A valine on one helix of bacterial uL22, a protein of the large ribosomal subunit, sits amid a cluster of hydrophobic side chains from an 84-residue minibinder. From that valine, the site runs along the helix and across to a neighboring strand and the loop that follows it. All structures and outcomes here are computed predictions, untested by experiment.

The target, uL22: MIKQAIAYQKFIRSTPRKLRLVADMVRMLPIPQALTQLEVSRTESAKHIRKVFLQAIANAKVIGLQTESLSTKALIIEEGTTLKRFRAVSRGRAHGILKHTGHIKLILEGNDQPKISSETTVKKGK

The starting binder: GFEEFMERFLEAFENGDYDEAERLLFEYLKNFSSKERKEILAMIFEEFQERIEKMDEEEFEKLADGQEKLTEMFLKVLEKLENQ

In silico complex, binder last:
Amino acid sequence: MIKQAIAYQKFIRSTPRKLRLVADMVRMLPIPQALTQLEVSRTESAKHIRKVFLQAIANAKVIGLQTESLSTKALIIEEGTTLKRFRAVSRGRAHGILKHTGHIKLILEGNDQPKISSETTVKKGK
Amino acid sequence: GFEEFMERFLEAFENGDYDEAERLLFEYLKNFSSKERKEILAMIFEEFQERIEKMDEEEFEKLADGQEKLTEMFLKVLEKLENQ
């Protein structure tokens, strides 16, 4: 049966644009290749996306999905705007701090059945 | 039934009472088949993620490793049920 495993990362200190660029690069890859690309990228965006992949894979294991059957159903970047106004009042100067965040939602899809075509001795003789 | 269990479970989990959360989960899941357990866990994941979506930054920082802890607890309980 096909099921989904979901994971989130919120309040990521990378812009949504940067996150989307990395997501676009890996969204269509088989998951092992995606993880390799994310590891070699060394960017903060890649680190956050890799973390969400690892979390979703762990979640998939919990609900019984076969790791080899996992594929990326959706990798969505949402803008999470958090505005913090900080006024440094030394000598009466005010400055605002604008803090932009991104949210990552990853949906993996997989099968909860052992892959029968990989087993050589299973007899289906019909 | 499930809604009452899930509220009690998530309340205990979010309060850091992991022993109680684990106990509640084990007692609830032991009455279900392996397939049903996985479906129930998937629904708990979804509810937890919706709660995370509503958290502000300070709330999220307090539960930053909550997803990992939830997953670890789920695996631990499933192993216990398999070994019974």
């Amino acid at each position: 049966m096909i099921k989904q495993a979901i994971a989130y990362q919120k309040f990521i200190r990378s812009t949504p644009r940067k996150l989307r660029l990395v997501a676009d690069m890996v969204r269509m890859l088989p998951i092992p290749q995606a993880l390799t690309q994310l590891e070699v990228s060394r960017t903060e965006s890649a680190k956050h996306i890799r973390k969400v992949f690892l979390q979703a894979i762990a979640n998939a294991k919990v609900i019984g999905l076969q790791t080899e059957s996992l594929s990326t159903k959706a990798l969505i970047i949402e803008e999470g705007t958090t505005l913090k106004r900080f006024r440094a009042v030394s000598r009466g100067r005010a400055h605002g701090i604008l803090k932009h965040t991104g949210h990552i939602k990853l949906i993996l899809e997989g099968n909860d059945q052992p892959k029968i075509s990989s087993e050589t001795t299973v007899k289906k003789g019909k | 039934g499930f809604e009452e269990f899930m509220e009690r479970f998530l309340e205990a989990f979010e309060n850091g009472d992991y022993d109680e959360a684990e106990r509640l989960l084990f007692e609830y899941l032991k009455n279900f088949s392996s397939k049903e357990r996985k479906e129930i866990l998937a629904m708990i994941f979804e509810e937890f993620q919706e709660r995370i979506e509503k958290m502000d930054e300070e709330e999220f920082e307090k539960l930053a490793d909550g997803q990992e802890k939830l997953t670890e607890m789920f695996l631990k309980v499933l192993e216990k049920l398999e070994n019974q």

The valine is the target's V62, and the binder surrounds it with L41 and F45 from helix 3 and F74, L75 and L78 from helix 5. Further along, binder Q67 and T71 supply hydrogen bonds, while binder F60 rests against the target's loop at K10 and F11. Each variant is made from the best design so far, called the working design, and compared with it.

The L41R, E53L, F74V mutant is predicted to bind far less avidly than the starting design. Binder L41 and F74 originally flank target V62, while E53, on helix 3, lies against target Y8 and makes a backbone hydrogen bond to K10. The variant cannot be placed reliably on the target. Adding a charge to a hydrophobic cluster while shrinking one of its rings could be costly, but no single substitution can be blamed. All are dropped.

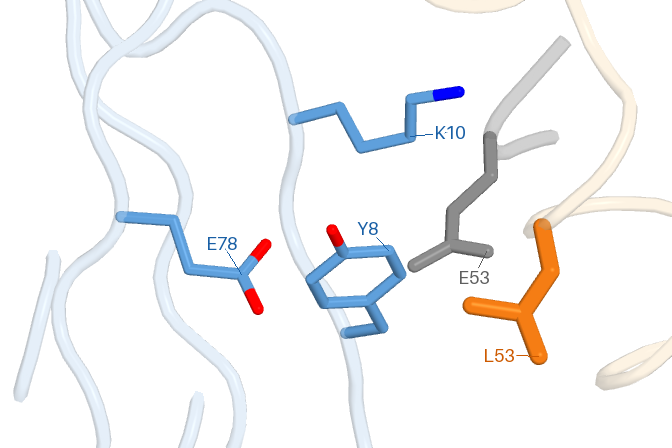
E53L beside target Y8, K10 and E78, with the old side chain in gray, the new one in orange and target residues in blue. In every panel, a dashed line is a polar contact in that particular model; the description keeps to bonds found in a majority of the models.

The predicted outcome of L41V for engagement of the target is essentially no change. The leucine on binder helix 3 sits against target V62, whereas the shorter valine only grazes V62 and I63. Close packing from this position seems dispensable, at least when the side chain stays hydrophobic. The working design keeps L41.

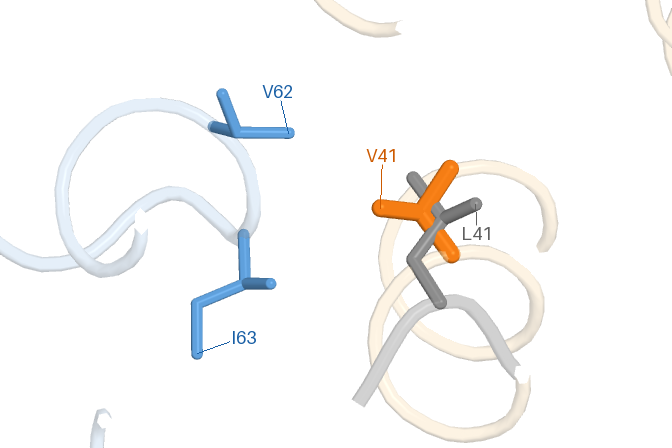
L41V next to target V62 and I63.

Here E68D sharply lowers predicted binding. The glutamate, on binder helix 5, only brushes target Q55, yet with aspartate the binder has no dependable placement. So light a contact does not explain the loss. Aspartate keeps the charge but is shorter and less suited to a helix, which may matter. E68 stays.

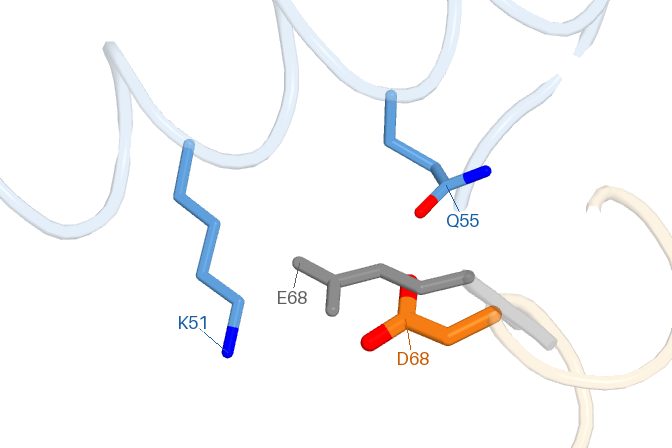
E68D with target K51 and Q55.

As a result of E46D, I52Y and M55Q, computed affinity is lost. On binder helix 3, E46 has no lasting contact, while I52 leans on target K10 and makes a backbone hydrogen bond to it. Binder M55, in the following loop, skims target K10 and F11. The variant's bound arrangement is uncertain. A bulky tyrosine might crowd the approach to K10, but its effect cannot be separated from the others, and none is kept.

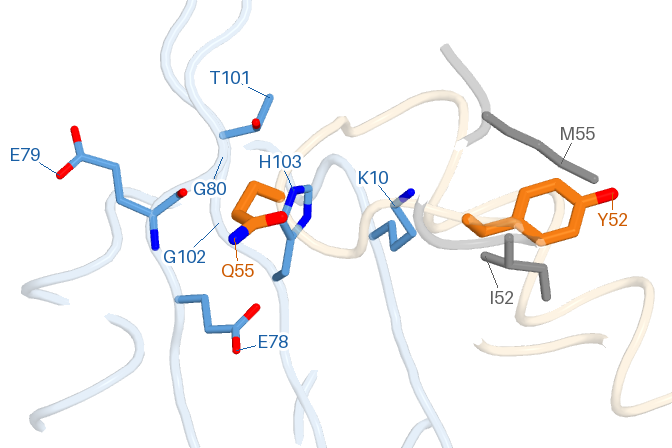
I52Y and M55Q laid onto the earlier design's pose, with target residues including K10, E78 and H103.

Carrying F74W, the modelled complex appears less stable than the working design. The phenylalanine on binder helix 5 presses against target V62, and no trustworthy pose emerges with tryptophan. The larger ring system, with its polar NH, may fit poorly in the cluster around the valine. F74 remains.

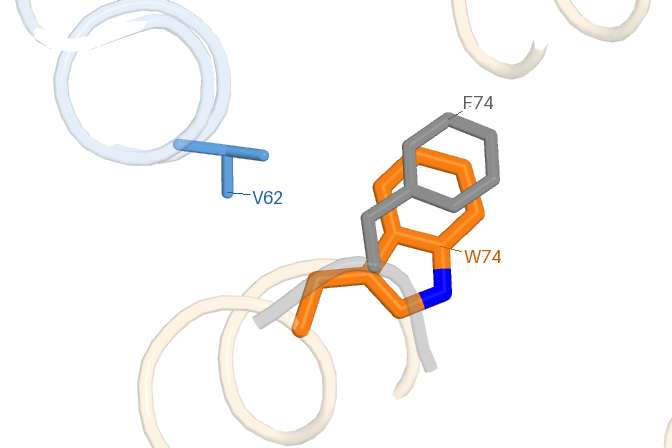
F74W beside target V62.

The K38R variant is expected to bind more tightly than the working design. Like the lysine before it, this arginine on binder helix 3 lies against target I63 and G64, where the target helix ends. Elsewhere, binder Q49 gains a hydrogen bond to the backbone of target I6. Arginine's broad, positively charged tip generally suits the free carbonyls at the end of a helix, although the unchanged local contacts do not establish a cause. K38R joins the working design.

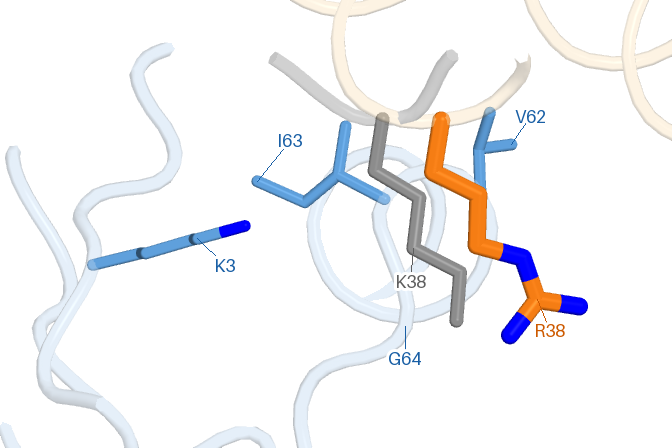
K38R with target K3, V62, I63 and G64.

The Q67S mutant is predicted to bind far less avidly. From binder helix 5, the glutamine reaches across to hydrogen bond with the backbone of target Y8, and it also has packing and a backbone hydrogen bond with target Q55. Serine keeps only the packing. The hydrogen bonds from binder Q49 to target I6 and binder E68 to target Q55 also go, although binder E53 gains a salt bridge to target K105. Serine is probably too short to link the target's helix and strand, and Q67 is retained.

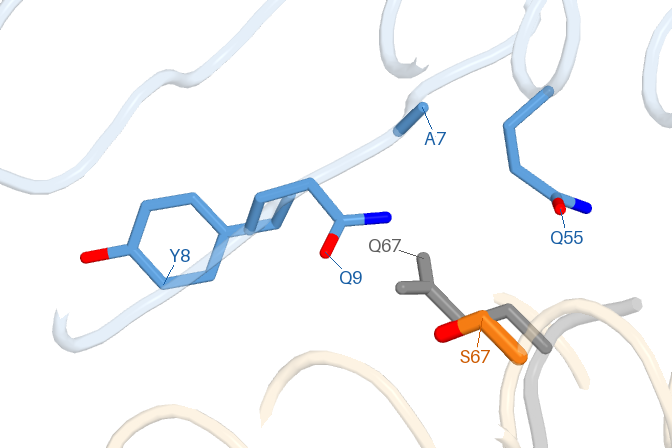
Q67S among target A7, Y8, Q9 and Q55.

For E57I, the computed outcome is about the same engagement as before. In the working design, this glutamate on binder helix 4 touches target F11 and forms a salt bridge with R13. Isoleucine gives up the salt bridge but lies against both F11 and L83 of the target. Trading an ion pair for hydrophobic contact seems to come out even, and the working design keeps E57.

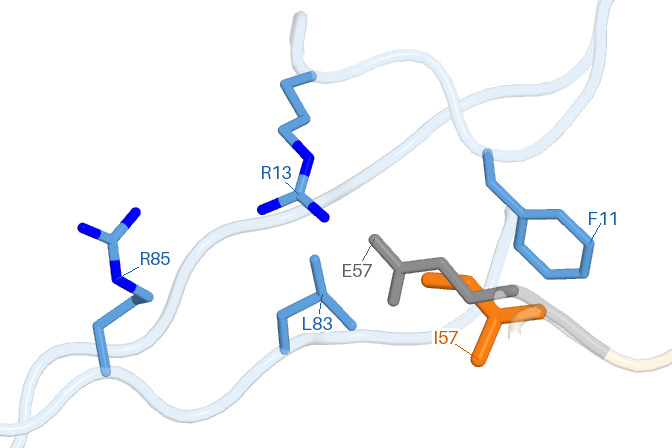
E57I with target F11, R13, L83 and R85.

Here F74Y greatly lowers modelled binding. Binder F74 contacts target V62, but adding just a hydroxyl leaves the complex without a reliable arrangement. Tyrosine and tryptophan both bring extra size and a polar group, so together they suggest that this spot suits a wholly nonpolar ring no larger than phenylalanine. The substitution is dropped.

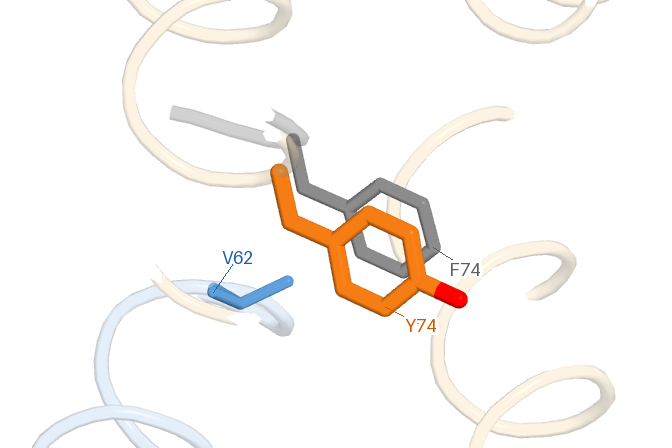
F74Y beside target V62.

As a result of E68D, now made alongside R38, much of the predicted affinity is lost. In this working design, binder E68 has a backbone hydrogen bond with target Q55, and aspartate again gives no convincing pose. The repeat suggests that negative charge alone is not enough here, and that glutamate's length or helical preference matters. E68 stays.

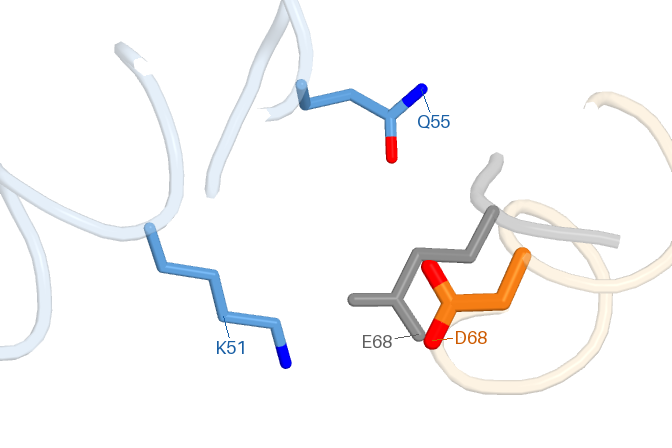
E68D laid onto the earlier design's pose, near target K51 and Q55.

Carrying R38Y, the computed complex appears far less stable. The binder's arginine rests on target I63 and G64, while the tyrosine variant cannot be positioned with confidence. Since lysine and arginine both fare better, the end of the target helix seems to prefer a long, flexible, positive side chain to a rigid ring. R38 is kept.

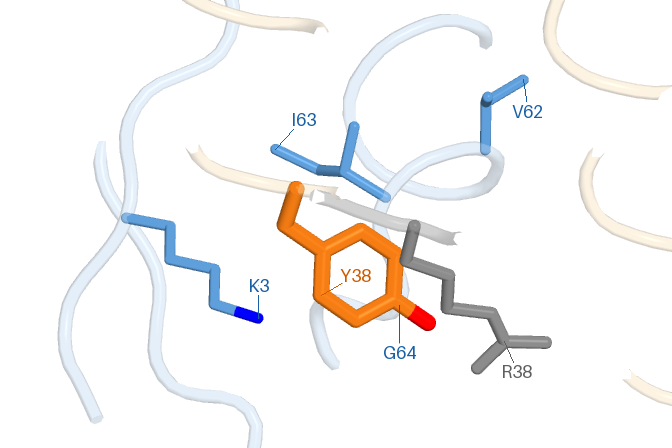
R38Y with target K3, V62, I63 and G64.

The F60Y variant is predicted to bind far more tightly than the working design. The ring on binder helix 4 still lies against target K10 and F11, and now the residue also hydrogen bonds to target Q9 and the backbone of K10. Binder E53 gains a salt bridge to target K105, while binder Q49 loses its hydrogen bond to target I6 and binder Q67 its backbone bond with target Q55. The same added hydroxyl that fares badly at position 74 probably helps here because it has polar partners within reach. F60Y is carried forward.

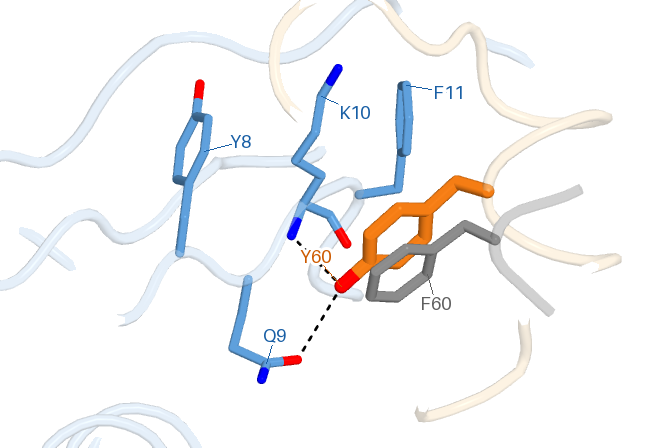
F60Y beside target Y8, Q9, K10 and F11.

The E53Q mutant is expected to bind less avidly. Glutamine preserves this binder position's packing against target Y8 and its backbone hydrogen bond to K10, but the neutral amide cannot form the salt bridge to target K105. A long polar side chain may be worth having here only if it brings a charge to pair. The working design is unchanged.

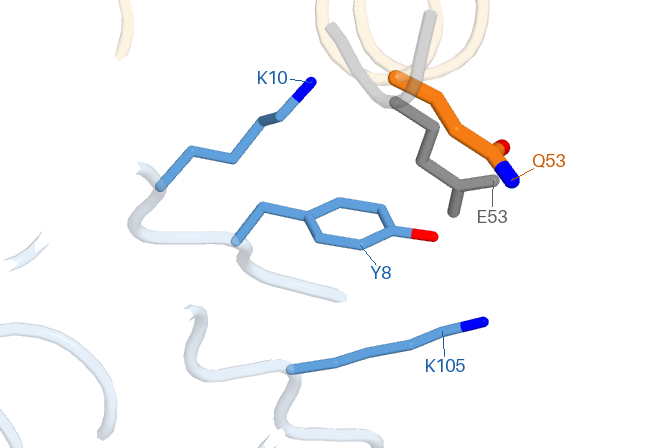
E53Q with target Y8, K10 and K105.

The modelled outcome of F45L, E53P and Q67N together is a large loss of engagement. Binder L45 keeps the phenylalanine's contacts with target N59 and V62 but not I63. Binder P53 holds on to target Y8 and K10 but has no salt bridge to K105. Binder N67 misses the backbone of target Y8 and merely grazes Q55. Elsewhere, binder Y60 trades its hydrogen bond to target Q9 for packing, and binder I52 and L75 pick up target Y8 and A58, respectively. The shortened residue 67 echoes Q67S, and proline can strain a helix, but neither is isolated here. The set is discarded.

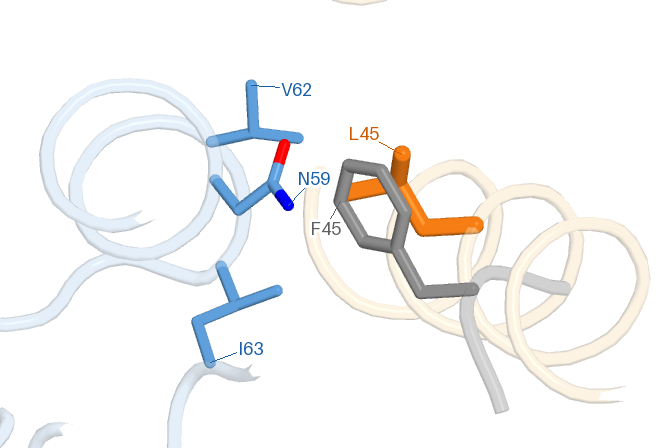
F45L next to target N59, V62 and I63.

Here D56I steeply lowers predicted binding. The aspartate sits in the binder loop leading into helix 4 and has only glancing contact with target F11. With isoleucine, no reliable complex emerges. The contacts do not account for this, but aspartate often caps the start of a helix, so it may help position the one carrying Y60. D56 remains.

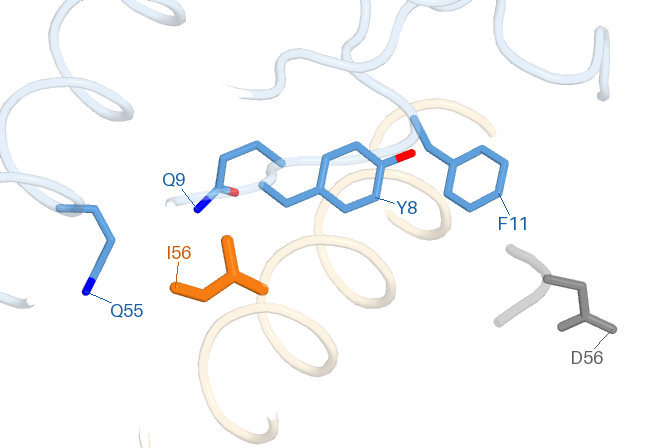
D56I laid onto the earlier design's pose, with target Y8, Q9, F11 and Q55.

As a result of R38V, D56I and E68Q, computed affinity falls a long way. In the working design, binder R38 now hydrogen bonds to the backbone of target K61 and V62 as well as touching I63 and G64. Binder D56 brushes target F11, and binder E68 brushes target K51 and Q55. The variant's placement is unresolved. Valine's side chain cannot make arginine's hydrogen bonds, but D56I alone already causes a large loss, so the other substitutions cannot be judged. None is kept.

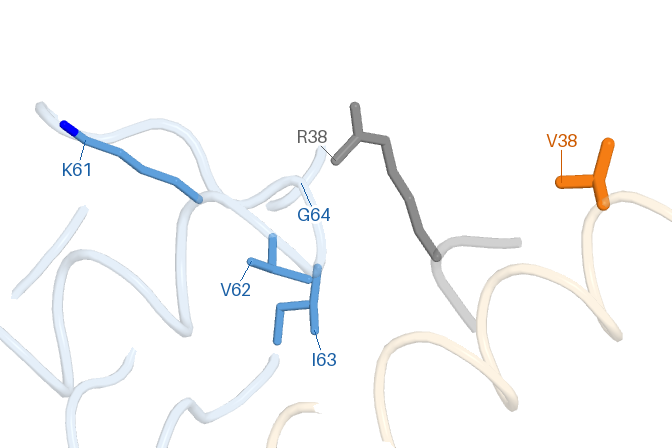
R38V laid onto the earlier design's pose, beside target K61, V62, I63 and G64.

Carrying S33T, F45L and E53A, the predicted complex appears more stable than the working design. Binder position 33, in a loop, has no persistent target contact before or after. L45 again keeps target N59 and V62 and lets go of I63. A53 keeps the packing against target Y8 and the backbone hydrogen bond to K10, without the salt bridge to K105.

Other contacts shift too. Binder I52 moves its packing from target K10 to Y8, binder Y60 settles against target Q9, and binder Q67 regains its backbone hydrogen bond with target Q55. Binder R38 and T71 lose touch with target I63 and A58, respectively. Leucine and alanine both favor helices and might let helix 3 seat better, but the credit belongs to the set, and all three are adopted.

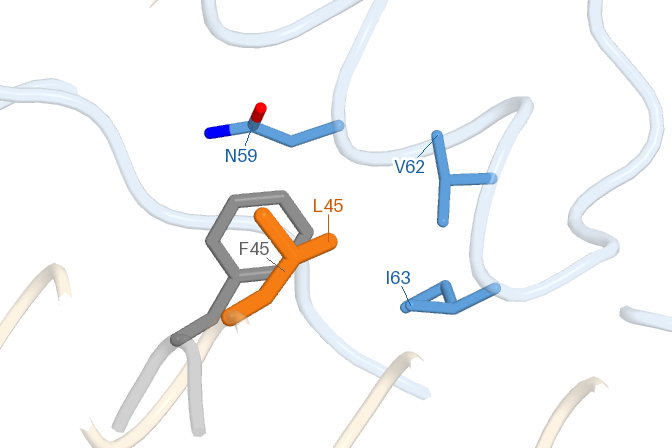
F45L with target N59, V62 and I63.

The best design overall therefore carries S33T, K38R, F45L, E53A and F60Y. It is predicted to bind far better than the start, with a confidently modelled interface.

The final binder: GFEEFMERFLEAFENGDYDEAERLLFEYLKNFTSKERREILAMILEEFQERIAKMDEEEYEKLADGQEKLTEMFLKVLEKLENQ

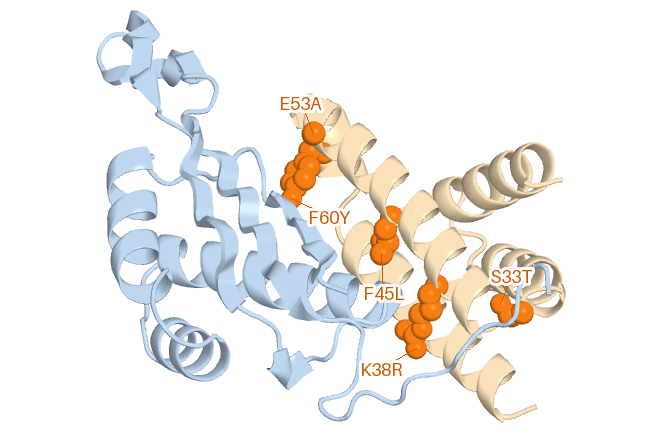
The whole final complex, with the target in pale blue, the binder in pale orange and side chains that differ from the start as orange spheres.

For this target, the predictions favor a nonpolar cup around V62, built from binder positions 41, 45, 74 and 75. Valine is tolerated at 41 and leucine can serve at 45, but 74 does best as phenylalanine, without added bulk or polarity. Next to the cup, binder position 38 favors arginine, which can reach the backbone at the end of the target helix.

Along the target's strand and loop, the predictions reward side chains that reach backbone groups: glutamine at binder 67 for target Y8, and tyrosine at binder 60 for target K10, with its ring against F11. Binder T71 adds a hydrogen bond to target Q55, though no variant tests it. Salt bridges look more negotiable. Binder 57 accepts isoleucine, and 53 accepts alanine in the company of S33T and F45L, even though glutamine alone there is a loss.

The changes to avoid, by these predictions, are a shorter side chain at binder 67, tyrosine at 38, tyrosine or tryptophan at 74, isoleucine at 56 and aspartate at 68. Binder D56 and E68 make little contact with the target, yet both appear worth keeping, perhaps because they support the helices that carry the interface.